# Editing a minibinder against a Geobacillus OmpR/PhoB-type protein

The starting design was an 82-residue minibinder that laid a strand and a helix against its target, an OmpR/PhoB-type domain-containing protein from Geobacillus. All structures and binding effects described here were computed, not measured.

Target sequence: MVFRDKLAEEDETYVILDMRRGQAVFHGPHDSVGLPRRLVKLLRYLLENAPKVKRYDAIIANVWGDEEAVRNENVKKMINKLRKKLEQCFSEPTDQIIVNVRGEGYLWNCKIPYRIIVCLDEYEYFI

Starting binder: LRNRPINIVLRSESPSGLPAAVEVLDITLEEAEAAKARAASRFPGERLVANIERLPDGRANLSIDAASEELAVRVAREVRKL

Structure prediction before any mutation:
Amino acid sequence: MVFRDKLAEEDETYVILDMRRGQAVFHGPHDSVGLPRRLVKLLRYLLENAPKVKRYDAIIANVWGDEEAVRNENVKKMINKLRKKLEQCFSEPTDQIIVNVRGEGYLWNCKIPYRIIVCLDEYEYFI
Amino acid sequence: LRNRPINIVLRSESPSGLPAAVEVLDITLEEAEAAKARAASRFPGERLVANIERLPDGRANLSIDAASEELAVRVAREVRKL
């Protein structure tokens, strides 16, 4: 058994996506914002894969699942909604936080580390 | 049956320098030890660093640092079987 002393690392600033039962809140450096369920799914997917570029088809599969007639335009609109929701949370423009890679897709471009919080009985639903 | 929910935190960065971690907060020491042992058993070839932090009330936080976020997710699925 190994015990670890959690000094200095616990003092770091981080952002939080709180997905616990009945909550869908993002806590950023400057403010917090409630997010609707589809935006939470999108944000979680980008965070979990940061800083990798996620292609449009991968975003569609992970956020819309098997829904019919979902196009790249729907992804663009959802990204713009997410960017707008996050504006109050960051001092930087959010198109620099959620970056478009032309012809490919999007990535989460933020050096602030993240935490995603779920309840044990909800874990599989959101992951 | 539990009187309070168990929170799981998936995080980027970890104290050991590995790029990801899973934390299971405010559980009994027995649960933390069992989950740590189960993770070690289920992922024997994987690069994991597990730690148990004792809390003032005698409960514990389990932390498992992982070599990737994908591995951290797999570990989280296993340790939720408390």

The binder's first strand and flanking loops paired with a target strand, forming backbone hydrogen bonds from Ile6, Ile8, Leu10 and Ser12 to target Leu120, Val118, Ile116 and Tyr114, respectively. Alongside, its second helix rested on target Glu48, Leu120, Tyr123 and Glu124. Below, residues belong to the binder unless assigned to the target, and each trial is compared with the best design so far.

1. Pro15Glu replaced a loop proline that had no steady target contact. The variant came out behind in the prediction. Glu15 found no partner either, although Val73 now touched target Glu48. The contacts do not explain the loss; proline's rigidity may have helped shape the loop.

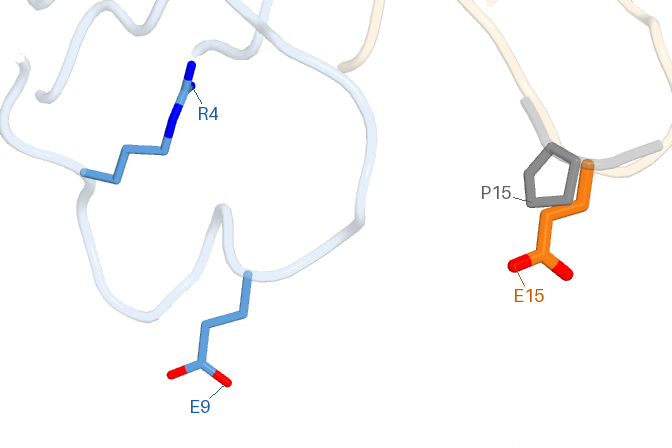
Pro15Glu, with the old side chain in gray, the new one in orange, and target Arg4 and Glu9 in blue. The close-ups each come from a single predicted structure, whose polar contacts are dashed; the text follows the consensus of the predictions, so the two can differ.

2. Ile8Leu and Pro15Leu changed the same proline and a strand residue nestled against target Val118 and Leu120. Predicted affinity decreased sharply, and the binder could not be placed reliably. Losing isoleucine's strand-favoring branched shape, proline's rigidity, or both could have been responsible.

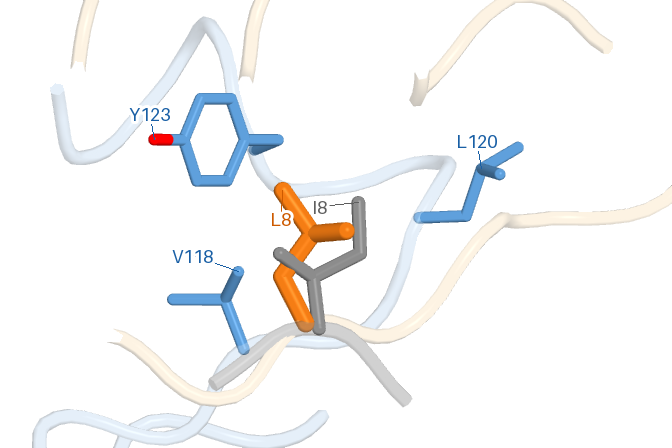
Ile8Leu, overlaid on the earlier pose, with target Val118, Leu120 and Tyr123.

3. Asn51Gln lengthened a third-strand side chain that made no lasting contact with the target. The modelled interaction was essentially unchanged, and the edit was not kept. Gln51 also stayed unengaged, which probably made the two amides interchangeable.

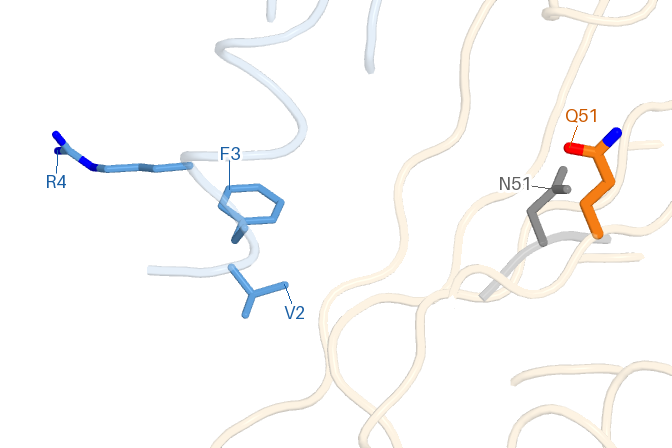
Asn51Gln with target Val2, Phe3 and Arg4.

4. Ile8Trp enlarged the residue lying on target Val118 and Leu120, while Glu69Leu removed a second-helix charge beside target Glu48. The pair was predicted to destabilize the complex greatly. No dependable binding arrangement emerged. Tryptophan may have crowded the paired strands, but its effect was not isolated.

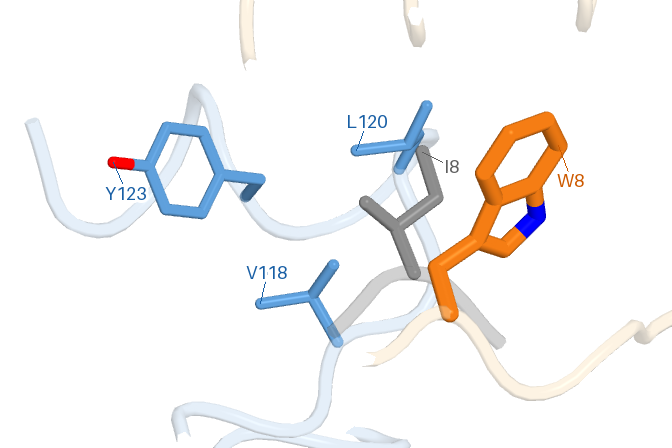
Ile8Trp with target Val118, Leu120 and Tyr123.

5. Pro15Ile and Arg54Tyr altered the loop and third strand, at positions without steady target contacts. The modelled interaction got much weaker, leaving the binder's placement uncertain. As with the other replacements of Pro15, a change in loop shape was plausible, though Tyr54 could also have contributed.

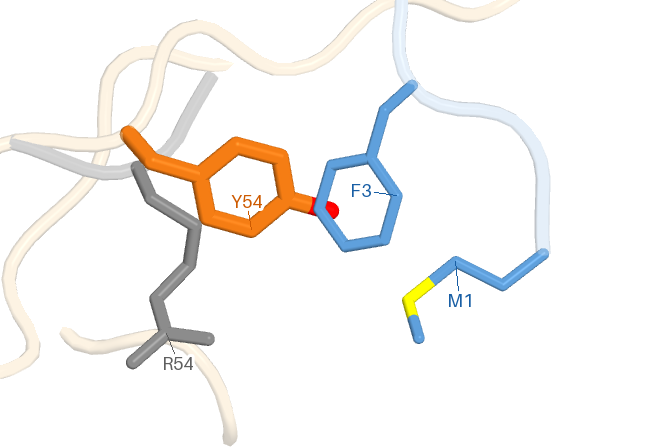
Arg54Tyr, overlaid on the earlier pose, with target Met1 and Phe3.

6. Arg11His replaced a first-strand arginine that lay against target Arg115, close to its like charge. Predicted affinity decreased. His11 kept the contact and added a hydrogen bond to that residue, and Arg80 reached target Phe126. These gains do not account for the result; perhaps a long, flexible side chain fitted better than a ring.

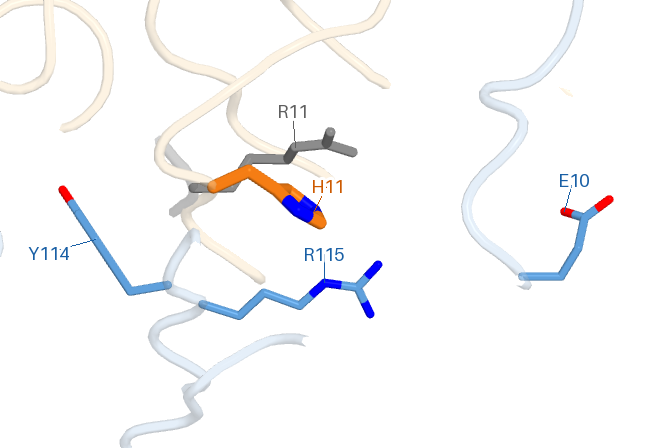
Arg11His with target Glu10, Tyr114 and Arg115.

7. Ile6Leu changed the loop residue resting on target Leu120, and Glu69Arg reversed the charge beside target Glu48. This variant came out far behind in the prediction. The binder shifted, with Leu6 retaining the old contacts and Arg69 hydrogen-bonding to the backbone of target Ala50. Neither edit's contacts revealed a cause.

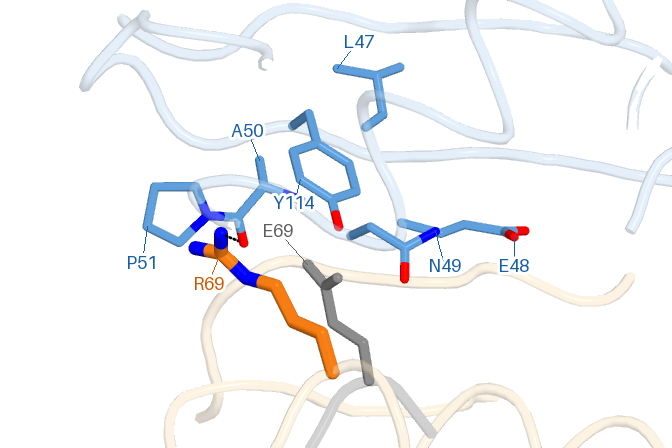
Glu69Arg with target Glu48, Ala50 and Tyr114.

8. Glu33Gln neutralized a first-helix residue with no steady target partner, and Glu69Lys put a positive charge where glutamate had touched target Glu48. The modelled interaction got stronger, and both edits were carried forward. In a shifted pose, Lys69 lay against target Glu48 and Tyr114, Glu70 formed a salt bridge with target Lys52, and Arg80 met target Phe126. Relief of repulsion between glutamates was a plausible reason, although neither edit was tested alone.

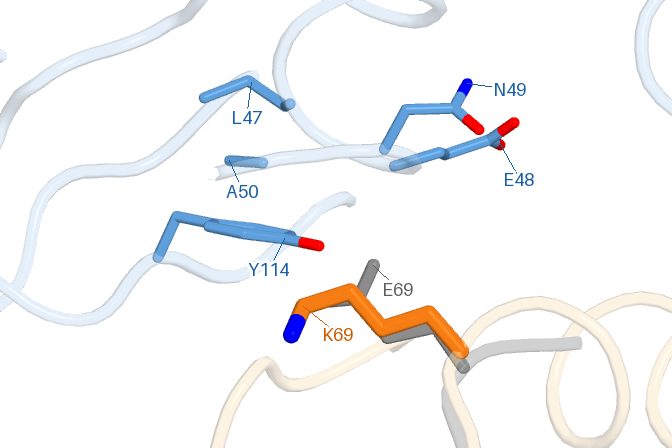
Glu69Lys with target Glu48, Ala50 and Tyr114.

9. Ile8Leu and Ser12Glu changed two residues of the pairing segment: Ile8 now touched target Val118, Leu120 and Phe126, while Ser12 hydrogen-bonded to target Tyr114. Predicted affinity decreased steeply. Both positions kept their hydrogen bonds, and Glu12 added contact with target Pro113. However, the binder moved, parting Leu8 and Arg77 from target Phe126 and Lys69 from target Glu48 and Tyr114. Backbone pairing apparently could not compensate for a poorer fit around it.

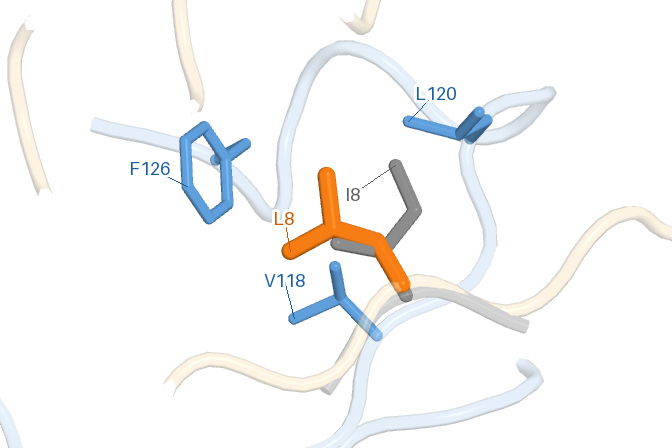
Ile8Leu with target Val118, Leu120 and Phe126.

10. Glu70Ser and Ala76Lys edited the second helix, where Glu70 paired with target Lys52 and Ala76 touched target Phe126. Together they were predicted to destabilize the complex severely. Ser70 held no steady contact, and the repositioned binder loosened its hold on target Phe126. Lys76 formed a salt bridge with target Glu48 but approached the positive target Arg44. The lost bridge and new repulsion may both have mattered.

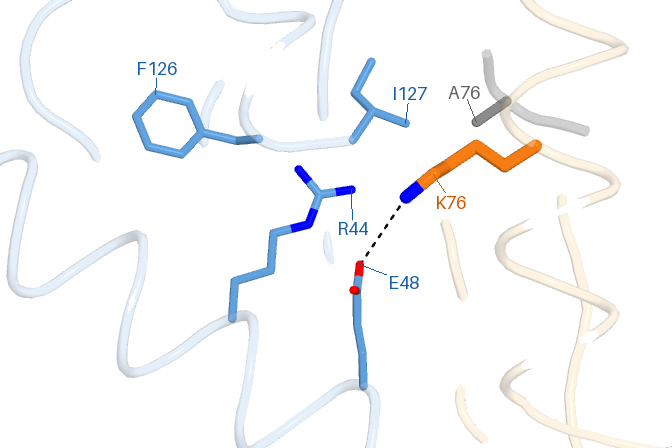
Ala76Lys with target Arg44, Glu48 and Phe126.

11. Ala76Trp replaced the methyl group touching target Phe126 with a large aromatic side chain. Predicted affinity increased, and this became the best design so far. The binder resettled with Trp76 against target Ile116, Val118 and Tyr123, hydrogen-bonding to target Glu48 and, through its backbone, to target Tyr123. Arg77 gained a salt bridge to target Glu48, though near target Arg44. Leu10 met target Tyr114, while Lys69 gave up its earlier packing. Tryptophan probably suited this site because it can cover a hydrophobic patch while donating a hydrogen bond at the edge.

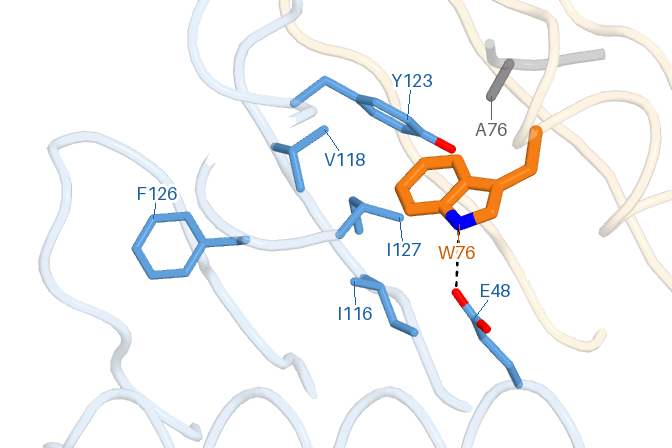
Ala76Trp with target Glu48, Ile116, Val118 and Tyr123.

12. Arg80Glu reversed a second-helix charge that was paired with target Glu124. The variant came out about level in the prediction, and Arg80 was retained. After a shift, Glu80 formed a salt bridge with target Arg44 and touched target Val118, while Ile6 lost its packing against target Leu120. One charge pair seemingly substituted for another.

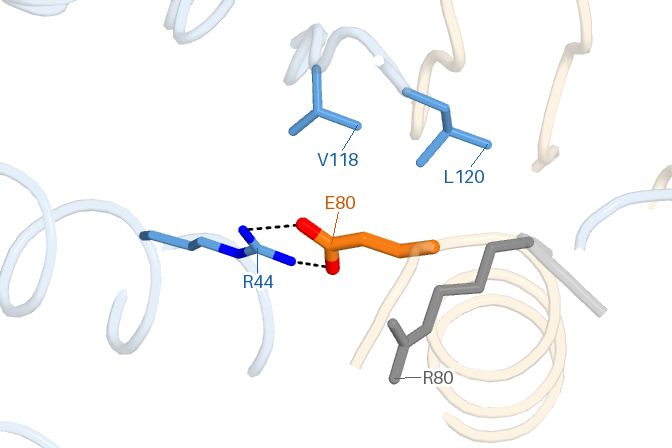
Arg80Glu, with the old binder overlaid on the new pose, beside target Arg44, Val118 and Leu120.

13. Lys69Glu and Trp76Ala restored two starting residues. Lys69 had been hydrogen-bonding to the backbone of target Ala50, and Trp76 covering target Ile116, Val118 and Tyr123. The modelled interaction got far weaker. Glu69 returned beside target Glu48, Ala76 only grazed target Phe126, and Arg77 lost its salt bridge. Given trial 11, uncovering the hydrophobic patch probably explained at least part of the decline.

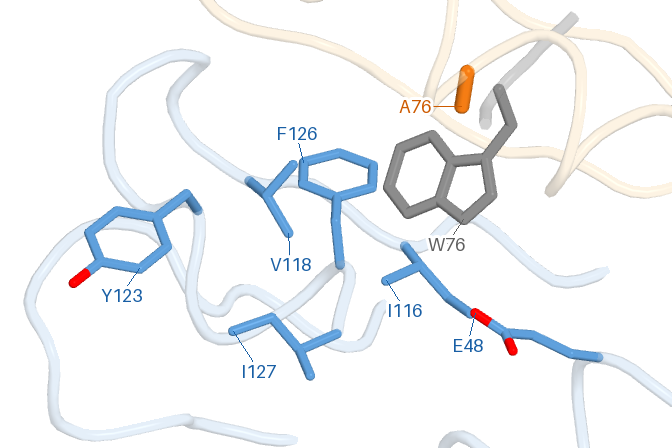
Trp76Ala with target Ile116, Val118, Tyr123 and Phe126.

14. Arg11Phe removed the positive charge lying against target Arg115. The edit was predicted to destabilize the complex markedly. Phe11 still touched that arginine, but the pose changed, separating Ile6 from target Leu120 and Leu10 from target Tyr114. As with histidine, a rigid ring seemed a poor substitute for arginine's flexible reach.

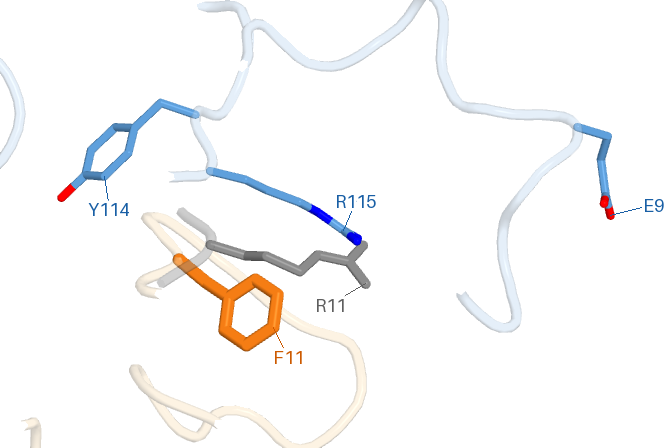
Arg11Phe with target Glu9, Tyr114 and Arg115.

15. Ile52Met and Ser63Pro changed third- and fourth-strand residues that lacked steady target contacts. Predicted affinity decreased. Neither new residue engaged the target, yet Trp76 traded its hydrogen bond to target Glu48 for packing, and Arg80 lost its bridge to target Glu124. Proline, which lacks a backbone amide hydrogen, may have distorted the binder's sheet, though methionine could share responsibility.

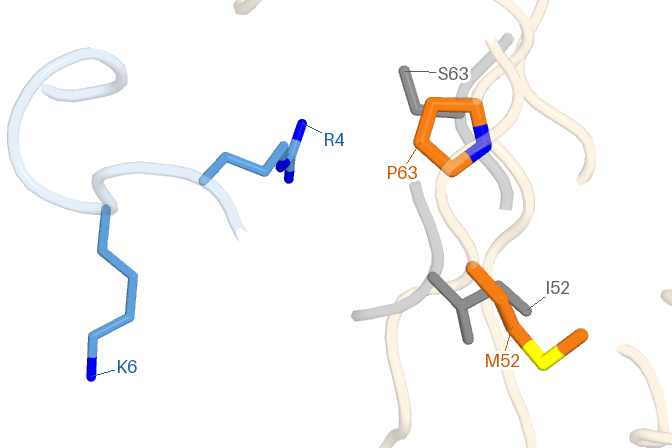
Ser63Pro and Ile52Met with target Arg4 and Lys6.

16. Glu23Arg reversed a second-strand charge that had paired with target Lys6 at the start but no longer had a steady partner. The variant came out behind in the prediction. Arg23 sat near target Arg115, and the binder shifted, gaining contacts through Asn7 but detaching Ile6 from target Leu120. Repulsion between the arginines may have driven the movement.

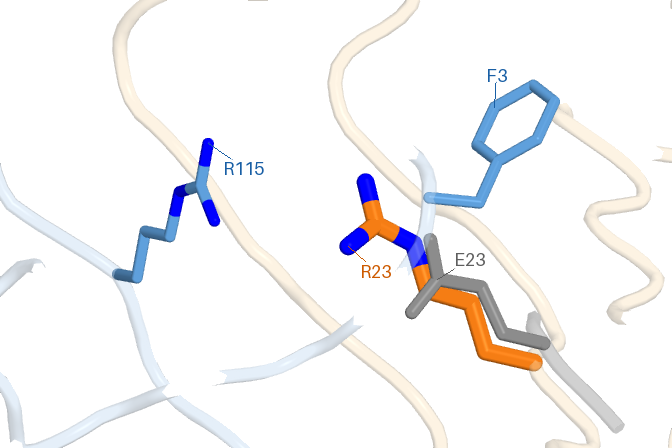
Glu23Arg, with the old binder overlaid on the new pose, beside target Phe3 and Arg115.

The best design overall came from trial 11 and carried Glu33Gln, Glu69Lys and Ala76Trp. It came out far ahead of the starting design in the prediction, with a confidently modelled interface.

Final binder: LRNRPINIVLRSESPSGLPAAVEVLDITLEEAQAAKARAASRFPGERLVANIERLPDGRANLSIDAASKELAVRVWREVRKL

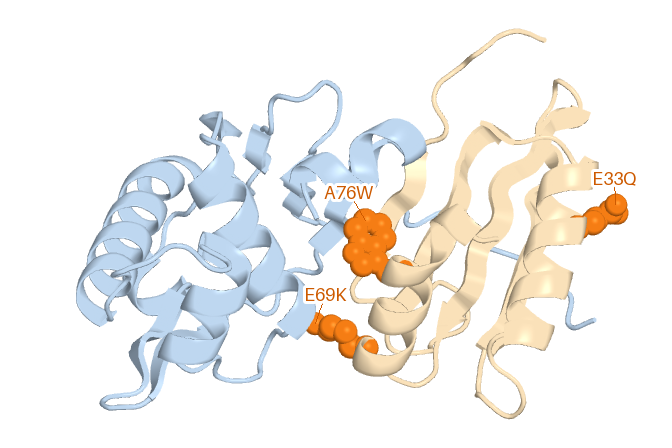
The final complex, with the target in pale blue, the binder in pale orange, and side chains that differ from the start as orange spheres.

Against this target, the predictions favor a binder whose positions 6, 8, 10 and 12 pair with the target backbone from Leu120 to Tyr114. Hydrophobic Ile6, Ile8, Val9 and Leu10 and small, polar Ser12 suit this segment, with a long, flexible arginine at 11. On the adjoining helix, the clearest preference is for tryptophan at 76, covering target Ile116, Val118 and Tyr123. Around it, Glu70 and Arg77 complement target Lys52 and Glu48, and position 80 accepts arginine or glutamate. Lysine appears suitable at 69, although it was only tested alongside other edits.

The predictions disfavor rings at 11, arginine at 23, alanine at 76 and replacement of Pro15. With less certainty, because the edits came in pairs, they also argue against changing the isoleucines at 6 and 8, removing the acid at 70, placing lysine at 76 or putting proline into the binder's sheet.